# Klebsiella minor capsid protein: nanobody mutation notes

Target, minor capsid protein from Klebsiella (the sequence may be one domain of it): MIVEQFATLLEKKGVGKVGKTIFANAMGAEVKSGVMVVTTGIEIDGDLHDFYQDNMIVVVRDASIGAAMKRADLIMAALPMWDEEEAGVRFRYVRPLNLPTLFPKNDASLFEVGISVEFAAHLL

Starting binder, a nanobody numbered sequentially along the chain: QVQLVESGGGLVQAGGSLRLSCAASGSISNVYLEGWYRQAPGKQRELVATIIIGGKIIYADSVKGRFTISRDNAKNTVYLQMNSLKPEDTAVYYCRHVGLDDGDLEPYWGQGTQVTVSS

Predicted structure:
Amino acid sequence: MIVEQFATLLEKKGVGKVGKTIFANAMGAEVKSGVMVVTTGIEIDGDLHDFYQDNMIVVVRDASIGAAMKRADLIMAALPMWDEEEAGVRFRYVRPLNLPTLFPKNDASLFEVGISVEFAAHLL
Amino acid sequence: QVQLVESGGGLVQAGGSLRLSCAASGSISNVYLEGWYRQAPGKQRELVATIIIGGKIIYADSVKGRFTISRDNAKNTVYLQMNSLKPEDTAVYYCRHVGLDDGDLEPYWGQGTQVTVSS
């Protein structure tokens, strides 16, 4: 929920393709070029609510710094989002908390770039 | 494969303090999120405190000013200092980690450590 709708909005904004280069909640080692989105997991306790405020982590992976930063720039260009709807979720806002942050390449010689975002969303 | 080992839970009187530790072992390279979550009986698991990209720290409103999260990079260990404990803090506390493990990027959870605050 919510993370999947955000992934679809990123696809619509030209960041990639859900299920091929955009993944919700996990991204396996076989993915050499892609983006993962996951929540930090701040949940409102109690009954299911129709409004949530939380953070998400966006991680871009690629074989070159240039390709990783290019996709990160596409993500930044798609932000902030204001009053965007997708499949029963209305994002009041999604906005970045940091500029794209490059991490050292992993054991498979891939580069990763991280972006944290904050959001508020209504479940419709 | 990353393993998360939690310690430091126990029984404490209201107003007391505890320090939880979460030691991560295995092959860890990029760390995107580390933190503490808790689950009380009959409730959903909730965030307590996390360190996210850029070193930004997020606390639940219910623990701000009382709990402090910190990291010892040399020991690859994350701590939760819990002060001024209340009975409402009684829960199983779970460590969470999102980072690289041999090319897989996914969330990991610890086994949990019980914290019980008596009145």

The structures are computed models, and each outcome is likewise a predicted change in binding, not something measured in a lab.

## Val98Leu

The first mutation, Val98Leu, is predicted to be advantageous. Residue 98 sits in CDR3, facing the target's strands. In the starting design, Val98 only grazes target Met36 and Val38. Leu98 makes fuller contact with target Met36 and also reaches target Ile57. Around it, binder Tyr32 gains a contact with target Ile57, and binder Ile53 exchanges target Phe103 for Thr101 and Ile115. One contact is lost: the hydrogen bond from binder Asn30 to the backbone of target Pro104. A likely reason for the gain is that the larger aliphatic side chain covers more of a hydrophobic patch. Val98Leu is carried forward, so the working design now has Leu98.

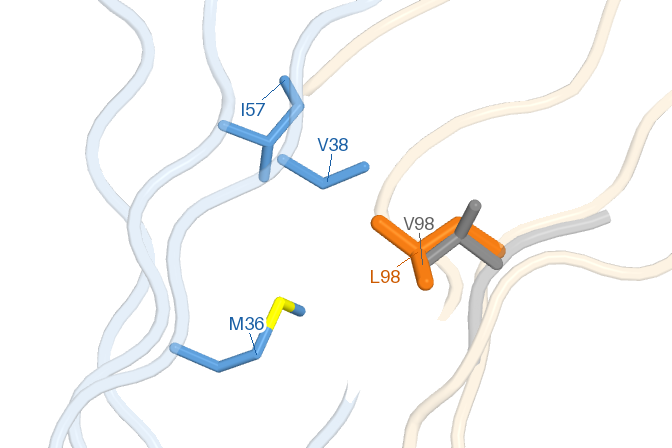
Val98Leu in close-up, with the old side chain in gray, the new one in orange and target residues Met36, Val38 and Ile57 in blue. Only one of the repeated predictions is pictured each time, with dashes for its possible hydrogen bonds; a bond that most other predictions lack is treated as absent in the text.

## Leu105Tyr

Predicted affinity falls sharply with Leu105Tyr. Leu105, near the end of CDR3, packs against target Met36 and Val59, while its backbone pairs with the backbone of target Met27. Tyr105 keeps that backbone pairing and still touches Met36, but it leaves Val59 and lies against target Asn25 and Val38 instead. Elsewhere, binder Arg96 loses its hydrogen bond to the backbone of target Thr39, and Leu98 loses its contact with target Met36. The bulkier, partly polar ring probably suits this hydrophobic site less well than leucine does, and it seems to disturb its neighbors. The working design keeps Leu105.

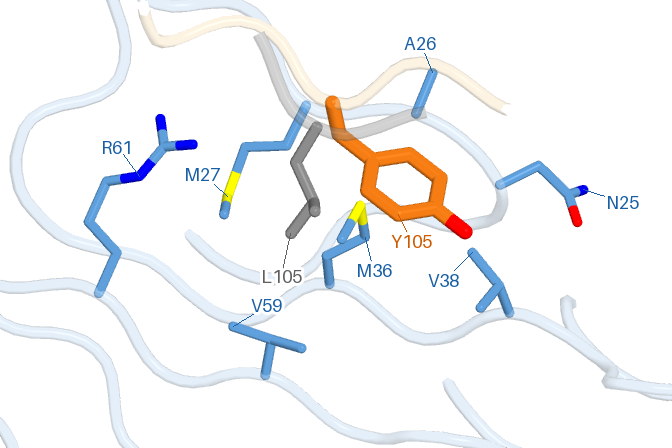
Leu105Tyr in close-up, with target residues Asn25, Ala26, Met27, Met36, Val38, Val59 and Arg61.

## Leu98Trp

Going larger again at position 98, Leu98Trp is predicted to be strongly damaging. On contacts alone this is surprising. Leu98 touches target Met36 and Ile57, whereas Trp98 touches both of these as well as target Val38 and Val59. Binder Trp109 also gains a contact with target Ile42. Against that, binder Tyr32 loses target Ile57, Ile53 loses target Ile115, and Glu106 loses target Ala26. The extra contacts at position 98 do not explain the result. One possible reading is that the large indole fits only by pushing its neighbors out of place. Leu98 stays in the working design.

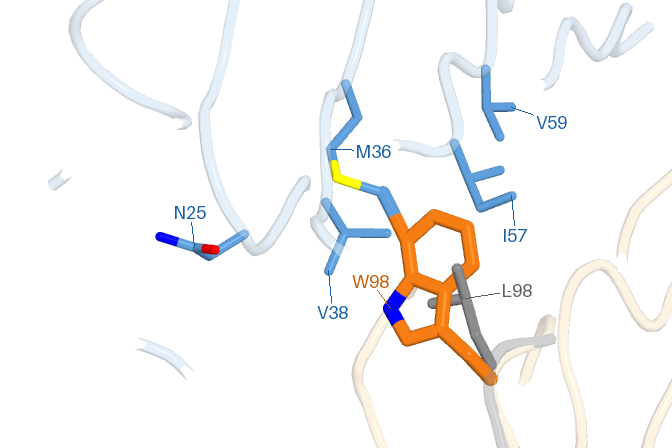
Leu98Trp in close-up, with target residues Asn25, Met36, Val38, Ile57 and Val59.

## Asp104Glu

Asp104Glu is predicted to be tolerated, with affinity essentially unchanged. Asp104, in CDR3, hydrogen-bonds through its side chain to the backbone of target Ala29 and lies near target Glu30, a residue of like charge. Glu104 keeps the hydrogen bond and adds contacts with target Gly28 and Ala29. Binder Leu98 also gains target Val38, while Ile53 loses target Ile57. The two acids carry the same charge and differ only in length, which may be why so little changes. With no predicted gain, the mutation is not adopted.

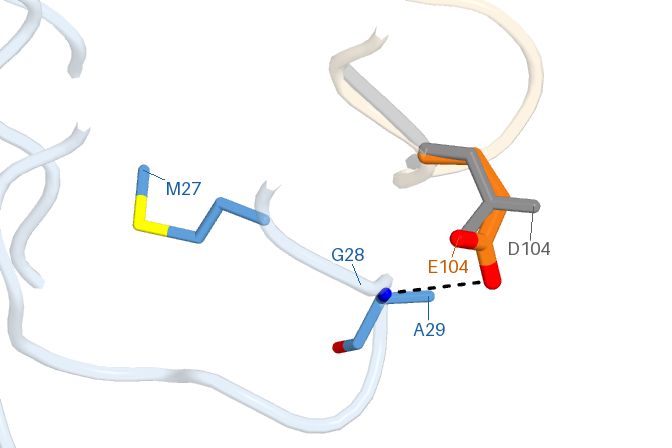
Asp104Glu in close-up, with target residues Met27, Gly28 and Ala29.

## Leu98Asn

In the Leu98Asn mutant, predicted affinity decreases. Leu98 packs on target Met36 and Ile57, but Asn98 loses both and only brushes target Val38. Some contacts appear elsewhere: binder Asn30 regains its hydrogen bond to the backbone of target Pro104, Ile53 touches target Phe103, and Leu105 reaches target Arg61. Binder Tyr37 loses target Gly41, and Glu106 loses target Ala26. The likely problem is polarity, since an amide facing hydrophobic side chains gives up favorable packing and finds no hydrogen-bonding partner here. The working design is unchanged.

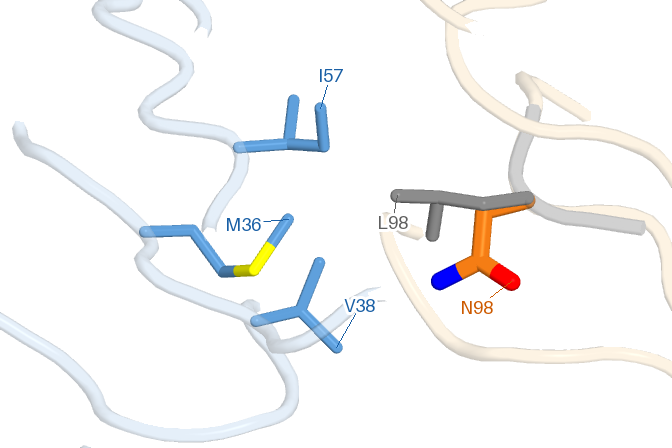
Leu98Asn in close-up, with target residues Met36, Val38 and Ile57.

## Ile53Gln

Ile53Gln is predicted to be damaging. Ile53, in CDR2, packs on target Ile57, Thr101, Gly114 and Ile115. Gln53 forms hydrogen bonds to target Thr101 and Ser116 and touches target Phe103 and Gly114, but it loses the contacts with the two isoleucines. Binder Trp109 gains target Ile42. The new hydrogen bonds apparently do not repay the lost hydrophobic packing and the cost of burying a polar amide. Ile53 is retained.

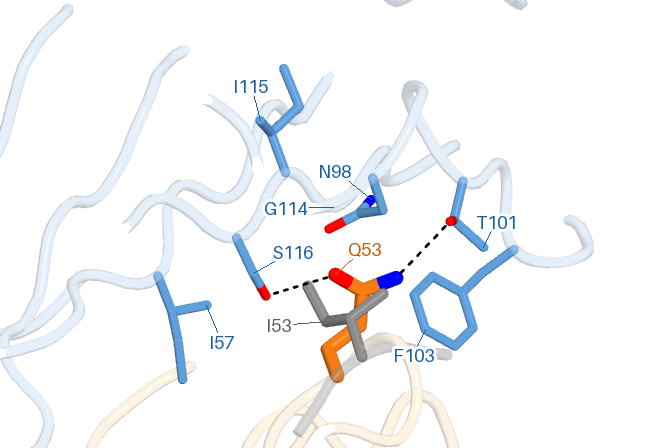
Ile53Gln in close-up, with target residues Ile57, Asn98, Thr101, Phe103, Gly114, Ile115 and Ser116.

## Leu100Thr

Predicted affinity increases with Leu100Thr. Leu100, in CDR3, rests against target Asn106 and Glu112, two polar residues that offer little to a purely hydrophobic side chain. Thr100 still touches Asn106 and now hydrogen-bonds to Glu112. Nearby, binder Ser27 gains a hydrogen bond to target Asp107, Ser29 a contact with target Asn106, and Asn30 a hydrogen bond to the backbone of target Pro104. The simplest explanation is a better match of polarity, with a small hydroxyl-bearing side chain facing polar partners. The mutation is adopted, and the working design now combines Leu98 with Thr100.

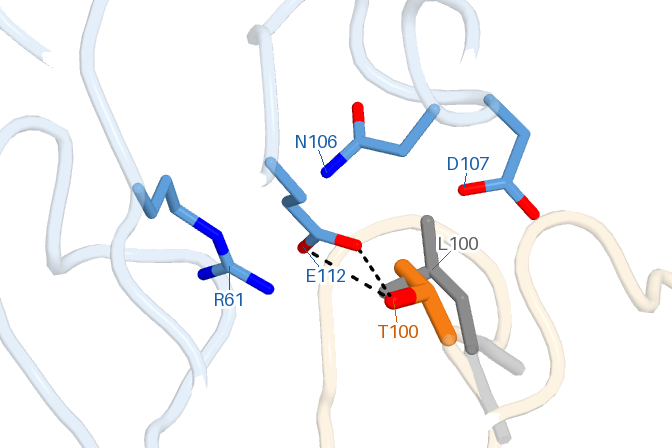
Leu100Thr in close-up, with target residues Arg61, Asn106, Asp107 and Glu112.

## Leu105Ile

Leu105Ile is predicted to be neutral. Leu105 pairs through its backbone with target Met27 and packs on target Met36 and Val59. Ile105 does all of this and also touches target Arg61. Two interactions disappear elsewhere: the hydrogen bond from binder Ser27 to target Asp107, and the backbone pairing of binder Gly103 with target Ala29. Leucine and isoleucine are similar in size and equally nonpolar, which fits the flat result. The working design keeps leucine.

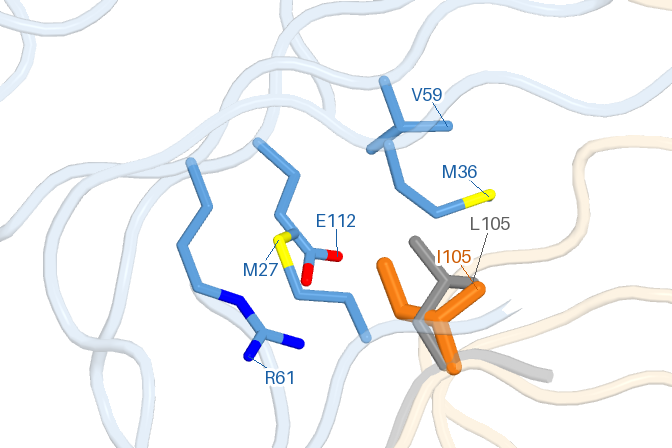
Leu105Ile in close-up, with target residues Met27, Met36, Val59, Arg61 and Glu112.

## Ile52Tyr

With Ile52Tyr, predicted affinity falls. Ile52, in CDR2, packs on target Ile57. Tyr52 keeps that contact and adds target Thr40 and Asn55, including a hydrogen bond to Asn55. Binder Tyr32 and Pro107 also gain contacts, with target Gly114 and Val38 respectively. On the other side, binder Lys56 loses target Leu97, and Ile58 loses target Asn55. The local contacts improve while the prediction worsens, so they do not account for it. The displaced CDR2 neighbors hint that the aromatic ring may be too bulky here. Ile52 remains.

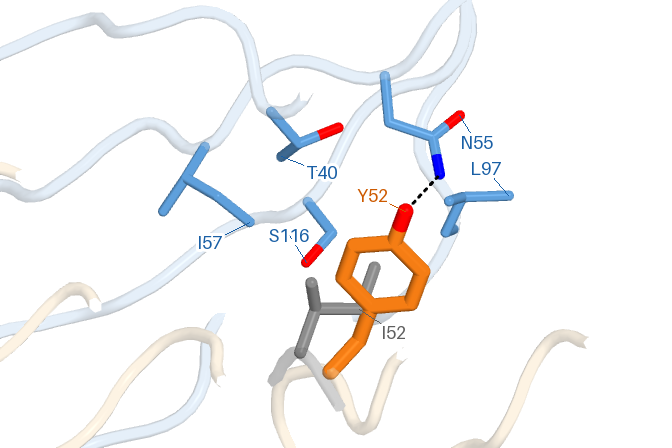
Ile52Tyr in close-up, with target residues Thr40, Asn55, Ile57, Leu97 and Ser116.

## Gly103Asp

The Gly103Asp mutant has lower predicted affinity than the working design. Gly103, in CDR3, interacts entirely through its backbone, pairing with target Ala29 and hydrogen-bonding to target Arg61 and Asp107. Asp103 keeps the links to Ala29 and Arg61 and packs on Ala29, but its backbone no longer bonds to Asp107. Binder Ser27 also loses its hydrogen bond to Asp107, Asn30 its hydrogen bond to the Pro104 backbone, and Thr100 its contact with target Asn106. A new negative charge near target Asp107 is a plausible cause. Gly103 is kept.

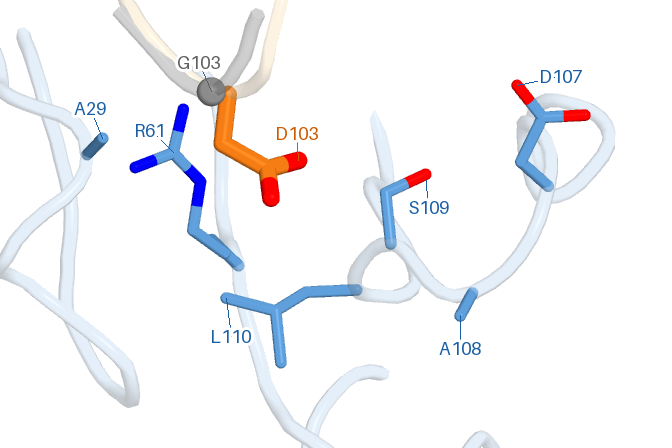
Gly103Asp in close-up, with target residues Ala29, Arg61, Asp107, Ala108, Ser109 and Leu110.

## Tyr32Phe

Removing a single hydroxyl, Tyr32Phe is predicted to be advantageous. Tyr32, in CDR1, packs on target Val59, Phe103 and Glu112, and also hydrogen-bonds to Glu112. Phe32 keeps all three packing contacts and gives up the hydrogen bond. Binder Leu33 gains target Ile57 and Leu98 gains target Val38, while Ser27 loses its hydrogen bond to target Asp107 and Gly103 its backbone pairing with target Ala29. The hydrogen bond was perhaps worth less than the cost of burying the hydroxyl, leaving the aromatic ring as the useful part. Phe32 joins Leu98 and Thr100 in the working design.

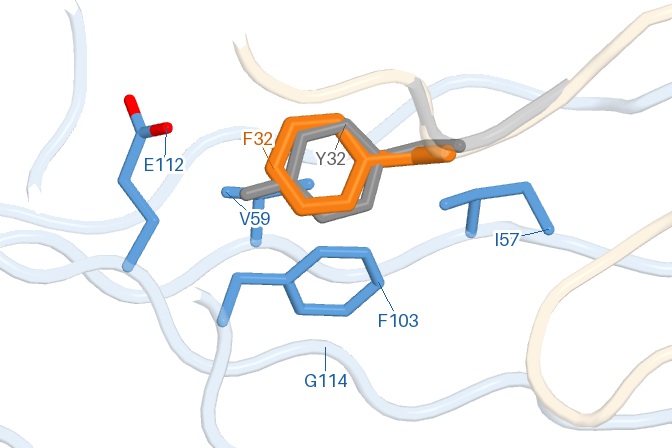
Tyr32Phe in close-up, with target residues Ile57, Val59, Phe103, Glu112 and Gly114.

## Ile53Val

Ile53Val is predicted to make no real difference. Ile53 now packs on target Thr101, Phe103, Gly114 and Ile115. The shorter Val53 keeps Phe103 and Gly114, and its backbone hydrogen-bonds to target Ser116. Binder Ile52 also gains a contact with Ser116, while Leu98 loses target Val38. Valine remains aliphatic, which may be why trimming the side chain costs so little. The working design retains Ile53.

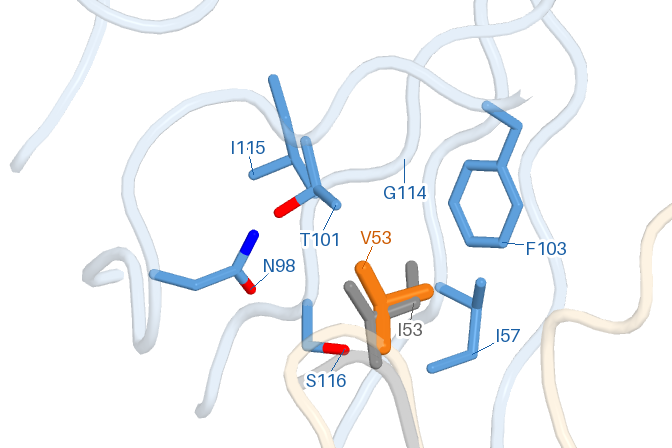
Ile53Val in close-up, with target residues Ile57, Asn98, Thr101, Phe103, Gly114, Ile115 and Ser116.

## Asp104Ala

Asp104Ala is predicted to be tolerated, with no clear change in affinity. The Asp104 side chain hydrogen-bonds to the backbone of target Ala29. Ala104 cannot do so, and makes only slight contact with target Met27, Gly28, Ala29 and Arg61. No other contact shifts. This hydrogen bond therefore appears to contribute little, possibly because its benefit is offset by the cost of burying a charge. The mutation is not carried forward.

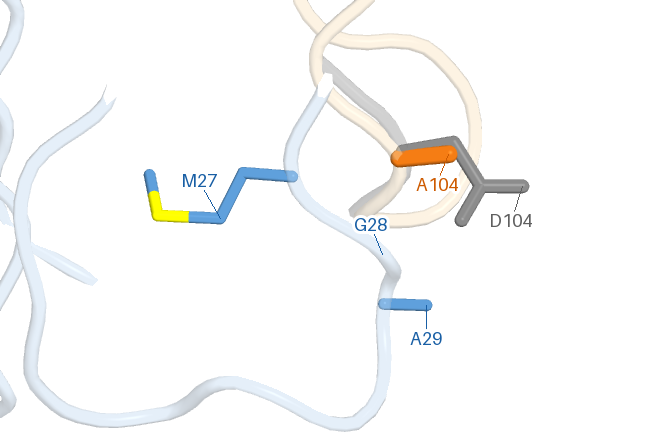
Asp104Ala in close-up, with target residues Met27, Gly28 and Ala29.

## Asn30Phe

Asn30Phe is predicted to be damaging. Asn30, in CDR1, packs on target Phe103 and hydrogen-bonds to both the backbone of target Pro104 and target Glu112. Phe30 keeps only the Phe103 contact. Binder Gly103 regains its backbone pairing with target Ala29, but Ser29 loses target Asp107, Leu47 loses target Thr40, and Ile53 loses target Thr101. The probable cause is the loss of two hydrogen bonds that a hydrocarbon ring cannot replace. Asn30 stays.

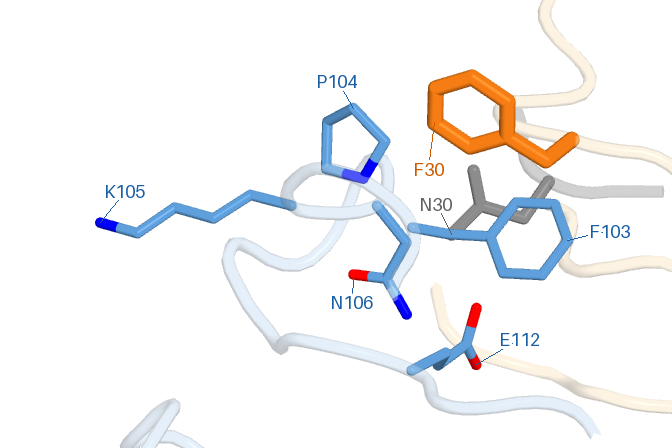
Asn30Phe in close-up, with target residues Phe103, Pro104, Lys105, Asn106 and Glu112.

## Asp104Trp

Even the very large change Asp104Trp leaves predicted affinity about where it was. Trp104 loses the hydrogen bond to the target Ala29 backbone and packs on target Gly28 and Ala29 instead. Binder Leu98 loses its contact with target Val38. The new packing may roughly offset the lost hydrogen bond, and the site evidently has room for a large side chain. Asp104 is kept.

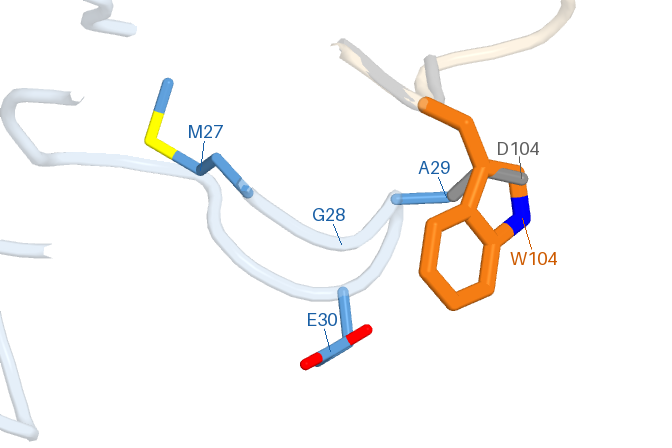
Asp104Trp in close-up, with target residues Met27, Gly28, Ala29 and Glu30.

## Leu105Pro

Leu105Pro brings a large drop in predicted affinity. Leu105 pairs through its backbone with target Met27 and packs on target Met27, Met36 and Val59. Pro105 still touches Met36 and gains target Arg61, but the backbone pairing and the contacts with Met27 and Val59 are gone. Binder Ile53 gains a backbone hydrogen bond to target Ser116 and Thr100 touches target Glu112, while Ser29, Leu47 and Ile53 lose target Asp107, Thr40 and Ile115 respectively. Proline has no backbone NH to donate and restricts the chain, which probably explains much of the loss. The working design stands.

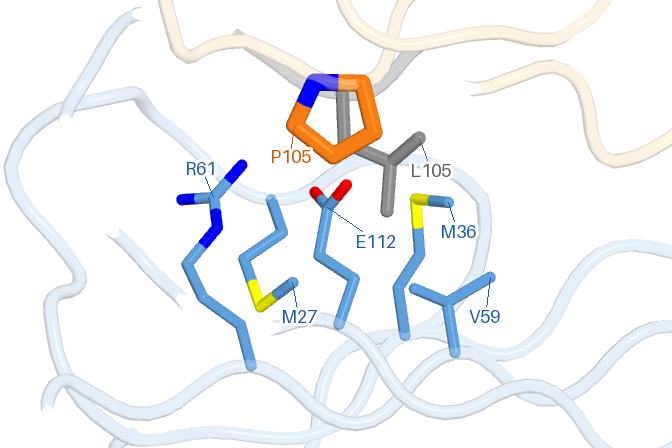
Leu105Pro in close-up, with target residues Met27, Met36, Val59, Arg61 and Glu112.

## The final design

The best design is the starting nanobody with Tyr32Phe + Val98Leu + Leu100Thr, and its predicted affinity is far higher than that of the start: QVQLVESGGGLVQAGGSLRLSCAASGSISNVFLEGWYRQAPGKQRELVATIIIGGKIIYADSVKGRFTISRDNAKNTVYLQMNSLKPEDTAVYYCRHLGTDDGDLEPYWGQGTQVTVSS

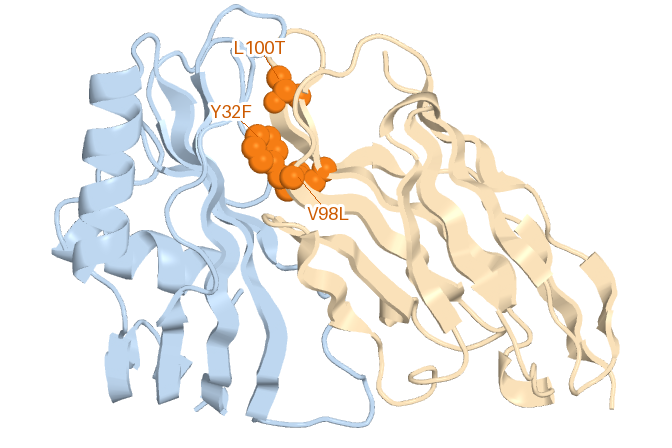
The whole final complex, with the target in pale blue, the binder in pale orange and the side chains that differ from the start shown as orange spheres.

## What this target wants from a binder

The predictions favor a hydrophobic center with polar contacts around it. At the center, position 98 does best with leucine, facing target Met36, Val38 and Ile57. Valine is predicted to be weaker, asparagine loses the packing, and tryptophan is worse still despite touching more residues. Position 105 wants leucine or isoleucine against Met36 and Val59, together with the backbone pairing to Met27. Tyrosine and proline are both best avoided there.

In CDR2, position 53 accepts isoleucine or valine but not glutamine, and position 52 favors isoleucine over tyrosine. In CDR1, position 32 favors a phenylalanine ring without the hydroxyl, beside target Val59, Phe103 and Glu112.

Toward target Pro104, Asn106 and Glu112, polar side chains do better: asparagine at position 30 and threonine at position 100. Near target Asp107, glycine at position 103 is preferred to aspartate, so added negative charge looks unwise there. Position 104 is permissive, since aspartate, glutamate, alanine and tryptophan all come out about equal, which makes it a reasonable place to change a residue for other reasons.

Two cautions apply. More contacts do not reliably mean stronger predicted binding, as Leu98Trp and Ile52Tyr show. Some contacts also remain untested, including the hydrogen bonds from binder Arg96 to the backbone of target Thr39 and Thr40, so their importance is still an open question.